Shaping a minibinder for the bacterial bS18 acetyltransferase

This site on the bacterial [ribosomal protein bS18]-alanine N-acetyltransferase mixes aromatic and aliphatic side chains with acidic ones, spread over helices, strands and loops. A binder has to cover the greasy patches without stripping water from charged groups and leaving them unpaired.

The target sequence: MSASIRPEAQAQTRAMSPADVYAVAEVEKSSYQFPWSIGIFRDCLLAGYYSQVLEVSGVVSGYSIMSVAGTEAHLLNICVHPSCQRLGYGRQLLNSVLLRADELGVEQVFLEVRPSNDIAIALYESVGFKLVGTHLSYYQAVDGRQDAVIYAVSISSIH

The starting binder, 64 residues in three helices: DVFKEFFYYRRKAFYIIKAEQDEETIRILLKIAKKMEKAYNKGDKKGLEEAINEYIKFVEKYYQ

A model of the two together, with the target as the first chain:
Amino acid sequence: MSASIRPEAQAQTRAMSPADVYAVAEVEKSSYQFPWSIGIFRDCLLAGYYSQVLEVSGVVSGYSIMSVAGTEAHLLNICVHPSCQRLGYGRQLLNSVLLRADELGVEQVFLEVRPSNDIAIALYESVGFKLVGTHLSYYQAVDGRQDAVIYAVSISSIH
Amino acid sequence: DVFKEFFYYRRKAFYIIKAEQDEETIRILLKIAKKMEKAYNKGDKKGLEEAINEYIKFVEKYYQ
């Protein structure tokens, strides 16, 4: 029964505004061990980064932040509240990011992800992202050194 | 060419920003990344070199 009134009929993306940062921070706190503060989200907006929110039934339930420079963009983060995960909203938000990148004349979008994050990698690959390199971590982690893998998509390849 | 190096250093800064736990470090790196981006968009070679050097010096302290 709940599937017959699925939120995707009421889900939409829109530009993030300063009024959204409290709700975005709550999504962040629910999703990450080391969440970004409201101040960091404000810094991203002041930097002019393309920032979106995902609303589900009028409730901010996800966000994305993308930096654009020239024909390249960097997806800094994309996040969906845990209670809304595995319902296609992550893909919906990612597709909205890629559509906006295309509108802005971006040719390639880059992101970095931990190699152990199989769920995120599968999502990125499903929309055309491909592994383009590695970035050796110079962070010390509790359980050892961490690398990041670099993924990119060419906007022309997803039309 | 420093304009080619911009993309490398911007990506490194964002990697640290995503992995870092310390809010002050994140906010400093966001400011440095913004300086790099502004200089790049304006074609300001000297400004970009300065912002990249600021990143490098900050990261050296970070990994002590």

Every structure and binding outcome here comes from computational prediction, not measurement. Each design is compared with the parent sequence, the best one up to that point. Substitutions are always in the binder, and target residues are labelled as such.

1. K12Q replaces a helix 1 lysine that rests against target H135 and Y138. The substitution appears to improve predicted binding and joins the parent sequence. Q12 makes no steady contact, but binder R10 gains a salt bridge to target E72, so the benefit may be indirect.

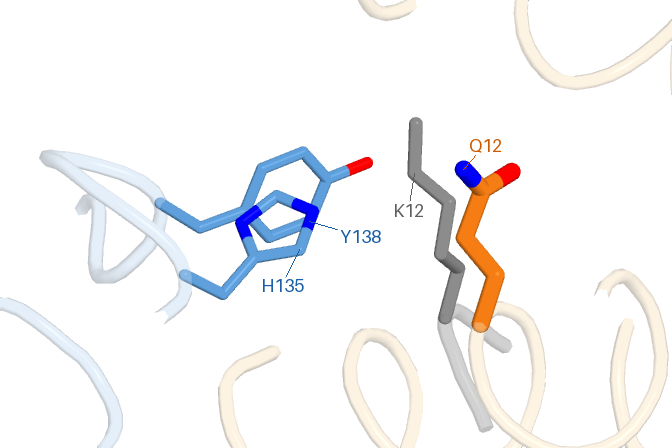
K12Q beside target H135 and Y138, with the old side chain gray, the new one orange and target residues blue. Dashes in these pictures mark polar contacts in a single prediction; only those that persist from model to model count as bonds in the text.

2. L30T shortens a helix 2 leucine that lies against target C44. The variant is predicted to bind far less avidly than the parent sequence. T30 only grazes target Y49, and binder R10 loses its salt bridge. Leucine's shape and nonpolar reach probably suit this patch better than small, polar threonine.

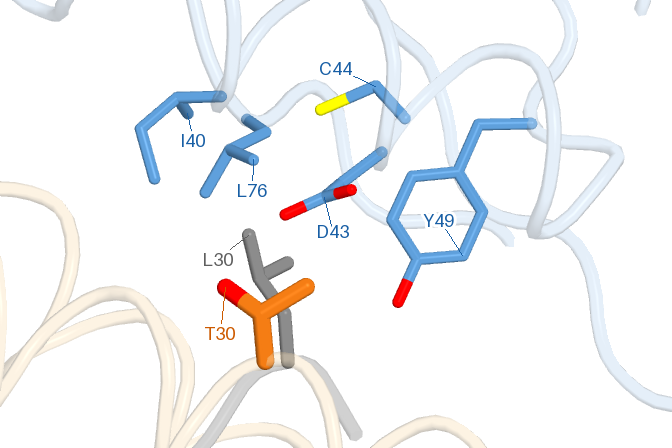
L30T with target I40, C44, Y49 and L76.

3. Q21K adds a charge in the loop after helix 1, where glutamine touches target F34. Predicted affinity is essentially unchanged, and the parent sequence stays. K21 meets the same ring, plausibly because both side chains offer it methylene groups.

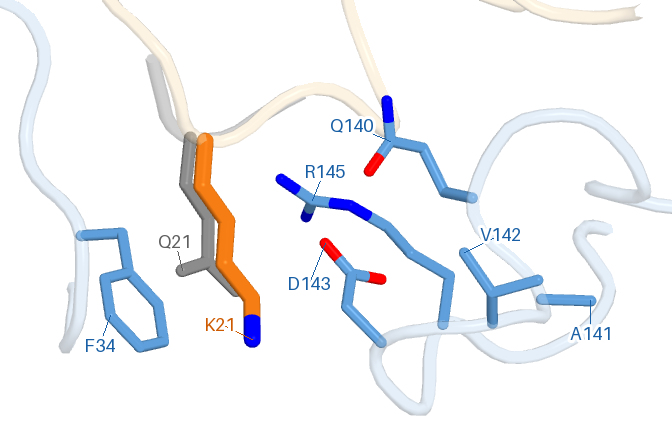
Q21K with target F34, D143 and R145.

4. E23D shortens a helix 2 acid that hydrogen bonds to target S37 and touches target I40. It appears to have no effect on predicted binding and is set aside. Aspartate keeps both contacts, suggesting that the extra reach is unnecessary.

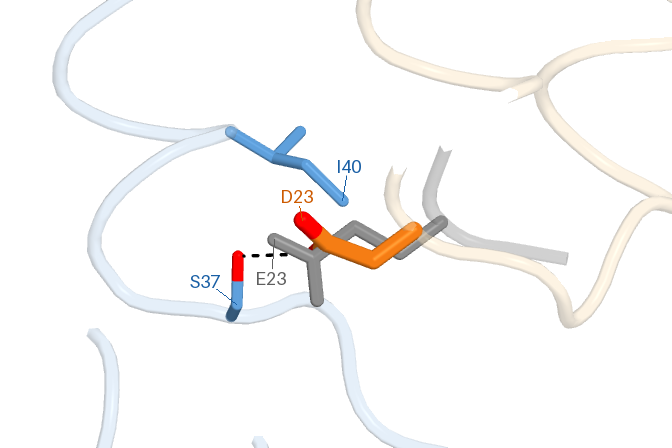
E23D with target S37 and I40.

5. K18L, E23K, R27N and L30F arrive together. K18 hydrogen bonds to the backbone of target L76 and E112, E23 to target S37, R27 pairs with target D43, and L30 touches target C44. The variant is expected to bind far less avidly and is dropped. It has no reliable bound position, so blaming the removal of polar contacts is only a guess.

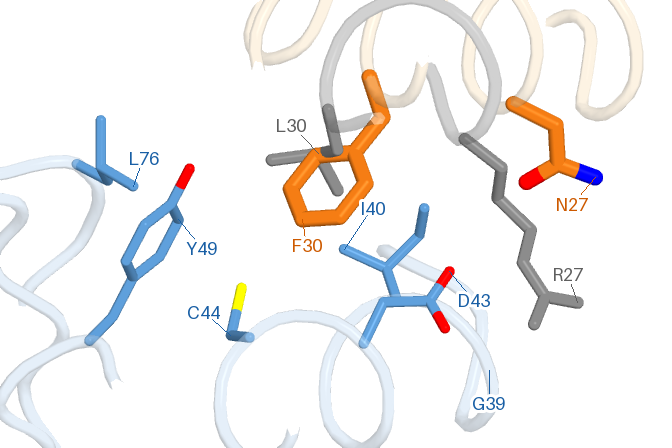
L30F and R27N with target I40, D43 and C44.

6. This design combines F6Q, Y15R, I16W and E37I. F6 touches target A69, Y15 sits among target E112, H135, Y139 and A148, I16 meets target Y138, and E37 hydrogen bonds to target Y49 and S67. Predicted affinity is sharply reduced, and nothing is kept. The binder cannot be placed with confidence, leaving the cause unresolved.

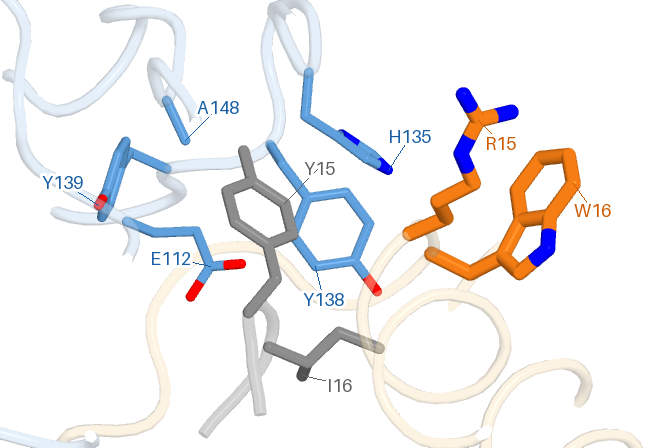
Y15R and I16W laid onto the parent's pose, near target E112, Y138 and Y139.

7. F7S, F14Y, K18H and R27E alter two helices. F7 touches target E72, F14 lies against target Y49, S67, H74 and L76, K18 bonds to target backbone, and R27 pairs with target D43. The set appears to impair predicted binding severely and is discarded. S7 and Y14 form hydrogen bonds, but H18 hardly reaches the target, and binder R11 loses its salt bridge to target E72. E27 sits near target D43, where repulsion may contribute.

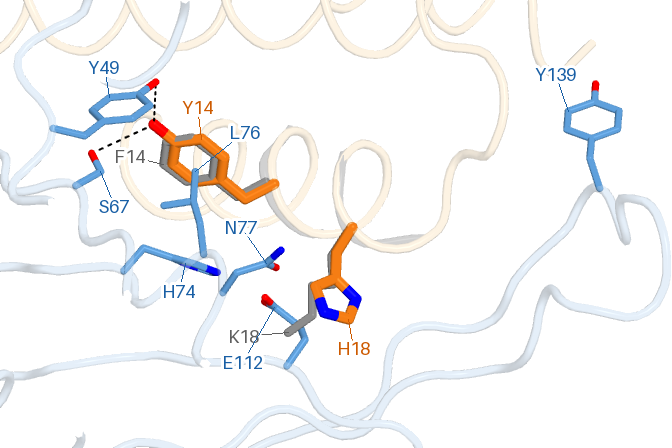
F14Y and K18H with target Y49, S67, L76 and N77.

8. A19G and K34R accompany a return of Q21K and E23D. A19 touches target Y139, K34 bonds to the backbone of target A47, Q21 meets target F34, and E23 bonds to target S37. The variant is predicted to bind more avidly and becomes the parent sequence. G19 brushes target R145, while R34 bonds to the backbone of target L46 and still touches target A47. K21 and D23 keep their contacts and are neutral alone, which points to the other substitutions or to the combination.

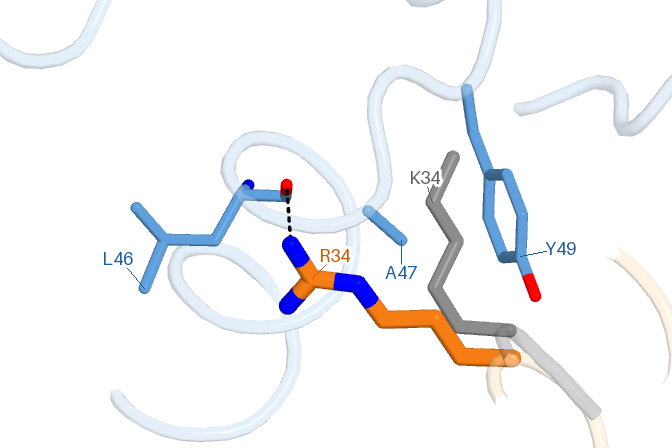
K34R with target L46, A47 and Y49.

9. Next come F14R, Y15Q, K21L and R34N. F14 covers target S67, H74 and L76, Y15 contacts target E112, Y139, A148 and I150, K21 meets target F34, and R34 bonds to target L46. Computed affinity is greatly reduced, so the parent sequence stands. R14 still reaches target H74 and L76, but Q15 shifts to target H135, and L21 and N34 largely disengage. Losing two interface rings is a plausible cost.

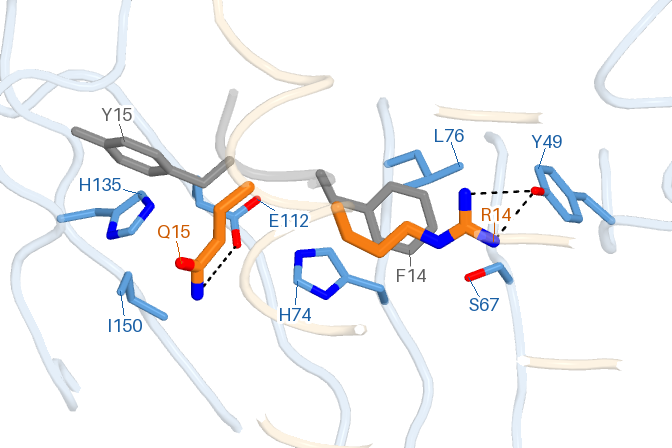
Y15Q and F14R with target H74, L76, E112 and H135.

10. Y15F, E20I, I26K and Y63K are combined. Y15 hydrogen bonds to the backbone of target A148, I26 touches target I40, and E20 and Y63 skim the target loop around R145. The set appears to impair predicted binding and is not kept. F15 stays against target E112 and A148 without the hydrogen bond, K26 bonds to the backbone of target F34, and I20 and K63 make only glancing contacts. The missing tyrosine hydroxyl may matter, though it is not tested alone.

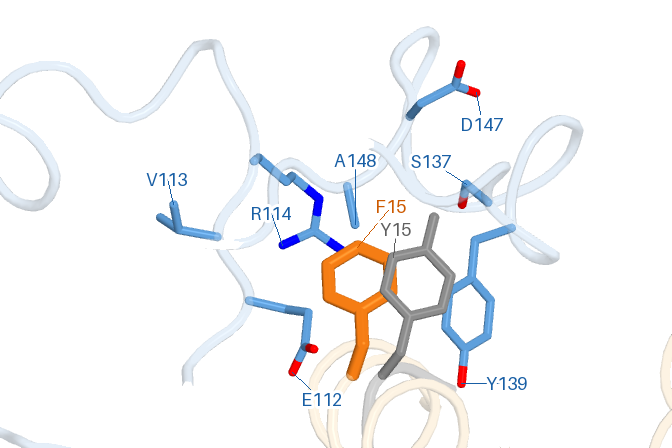
Y15F with target E112, Y139 and A148.

11. This design carries F7Y, F14M, R27E and L30E. F7 touches target E72, F14 covers target H74 and L76, R27 pairs with target D43, and L30 lightly contacts target I40 and C44. The variant is expected to bind far less avidly and is dropped. No dependable complex emerges, though placing two more acids near target D43 could be unfavorable.

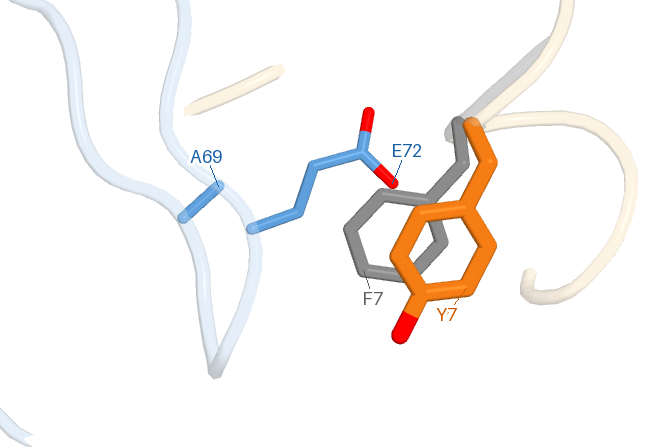
F7Y laid onto the parent's pose, beside target A69 and E72.

12. Y15M, K18Y, L30S and R34W come as a group. Y15 bonds to target A148, K18 to target N77 and R34 to target L46, while L30 grazes target C44. Modelled affinity falls steeply, and the parent sequence stays. The bound arrangement is too uncertain for contacts to explain the loss.

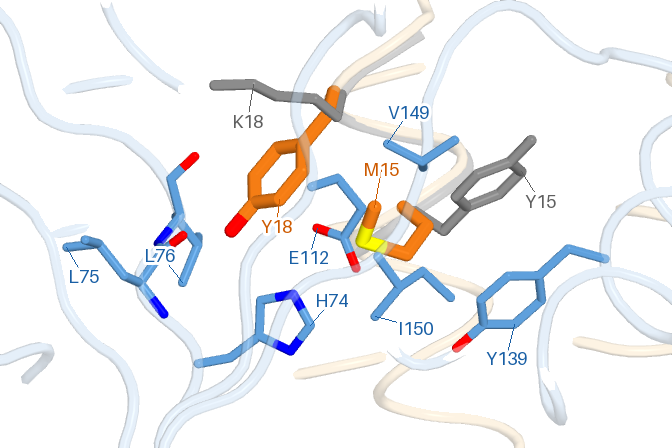
Y15M and K18Y laid onto the parent's pose, near target L76, E112 and Y139.

13. K45E reverses a charge on helix 3, at a position with no steady target contact. It appears to leave predicted binding unchanged and is not adopted. E45 also has no partner, which probably explains the indifference to charge.

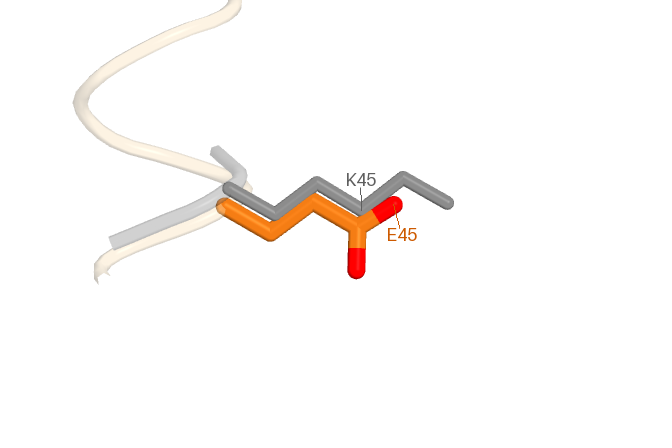
K45E, with no target residue close enough to draw.

14. I16L moves the branch point of a helix 1 side chain that brushes target R145. The variant is predicted to bind about as well as the parent sequence, which stays. L16 has no lasting contact, suggesting that isoleucine's light touch adds little.

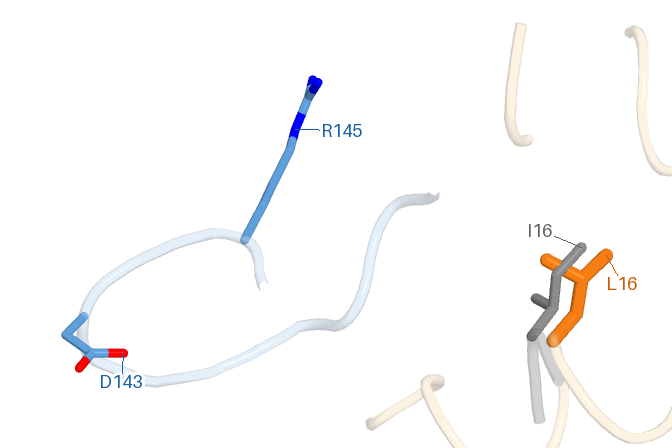
I16L with target D143 and R145.

15. Y8Q removes a helix 1 ring that leans on target Y138. Expected affinity is about the same, and Y8 is retained. Q8 does not replace the contact, so this aromatic pairing seems dispensable.

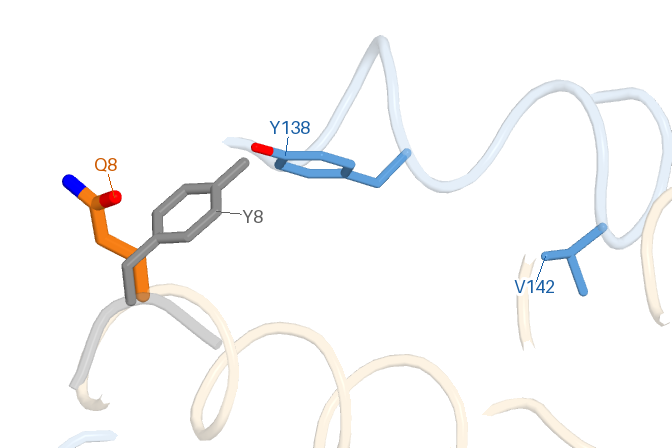
Y8Q with target Y138 and V142.

16. F14Q, Y15H, R27H and Y63M are tried together. F14 covers target S67, H74 and L76, Y15 contacts target Y139 and A148, R27 pairs with target D43, and Y63 skims target V142. The set appears to weaken predicted binding greatly and is discarded. Q14, H15 and H27 hydrogen bond to target L76, E112 and D43 respectively, while M63 has no steady partner. The new bonds may not repay the lost aromatic surface and salt bridge.

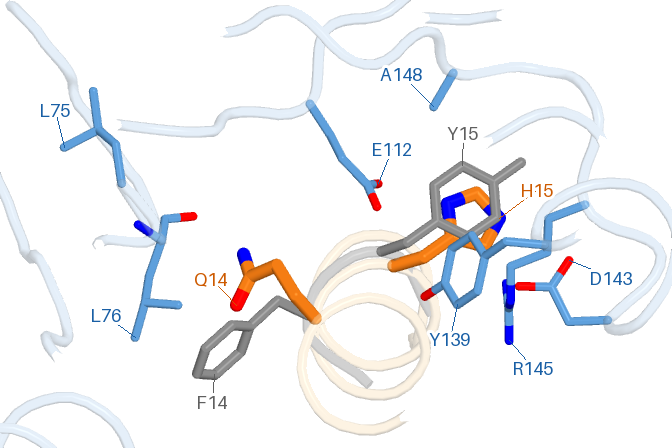
Y15H and F14Q with target L76, E112, Y139 and R145.

17. F6M, N41E, E50K and Y62R span all three helices. F6 rests on target A69, and the others have no steady contact. The variant is predicted to bind more avidly and becomes the parent sequence. M6 only grazes target A69, the new charges find no target partners, and binder R34 moves its hydrogen bond to the backbone of target A47. These contacts do not explain the gain.

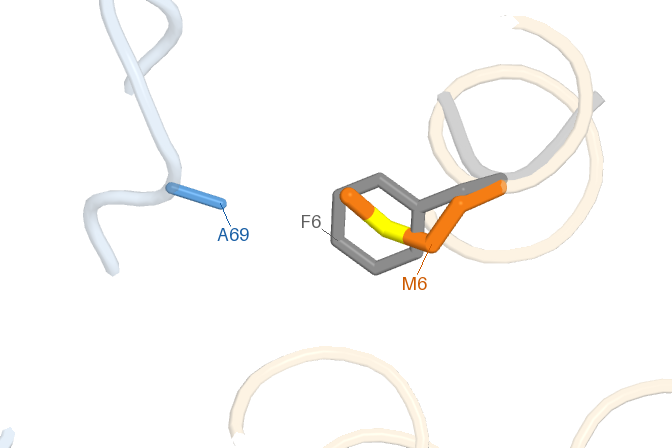
F6M beside target A69.

18. V59L enlarges a helix 3 valine that sits against target Y138. Predicted affinity is essentially unchanged, so valine stays. L59 touches that ring only lightly, while the backbone of binder G19 gains a hydrogen bond to target R145. Small gains and losses may cancel.

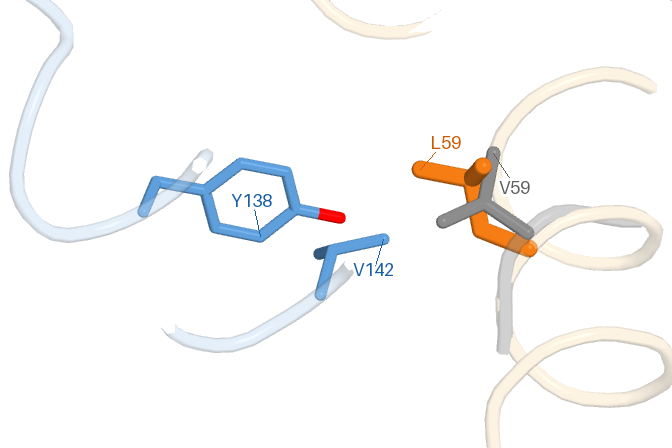
V59L with target Y138 and V142.

The best overall is design 17, predicted to bind far better than the start. It carries F6M, K12Q, A19G, Q21K, E23D, K34R, N41E, E50K and Y62R.

Its sequence: DVFKEMFYYRRQAFYIIKGEKDDETIRILLKIARKMEKAYEKGDKKGLEKAINEYIKFVEKRYQ

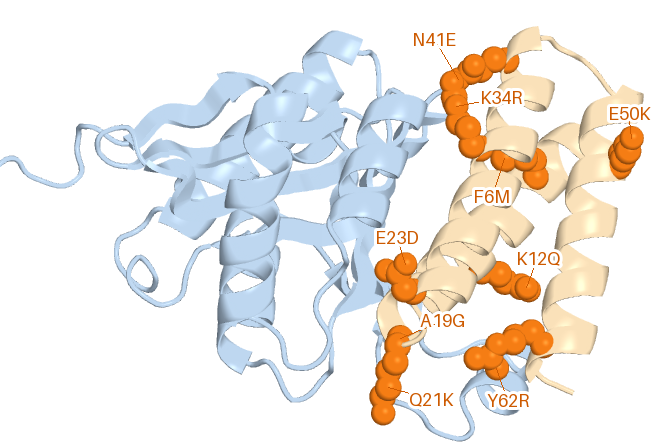
The final complex, with the target pale blue, the binder pale orange and side chains that differ from the start as orange spheres.

On binder helix 1, the predictions favor phenylalanine at 14 against target H74 and L76, tyrosine at 15 among target E112, Y139 and A148, and lysine at 18 bonding to target L76 and N77. Binder R10 and R11 both pair with target E72. On helix 2, they favor arginine at 27 opposite target D43 and leucine at 30. Either acid at 23 reaches target S37, while binder R34 bonds to target backbone and binder E37 to target Y49 and S67.

The predictions argue against an acid facing target D43, a small polar residue at binder position 30, and trading the central rings for polar side chains. Of these, only position 30 is tested alone, and the evidence for 14, 15, 18 and 27 comes from grouped substitutions. Binder positions 8, 16, 21, 45 and 59 tolerate the single substitutions tried. Every predicted gain leaves the central residues intact and changes those around them.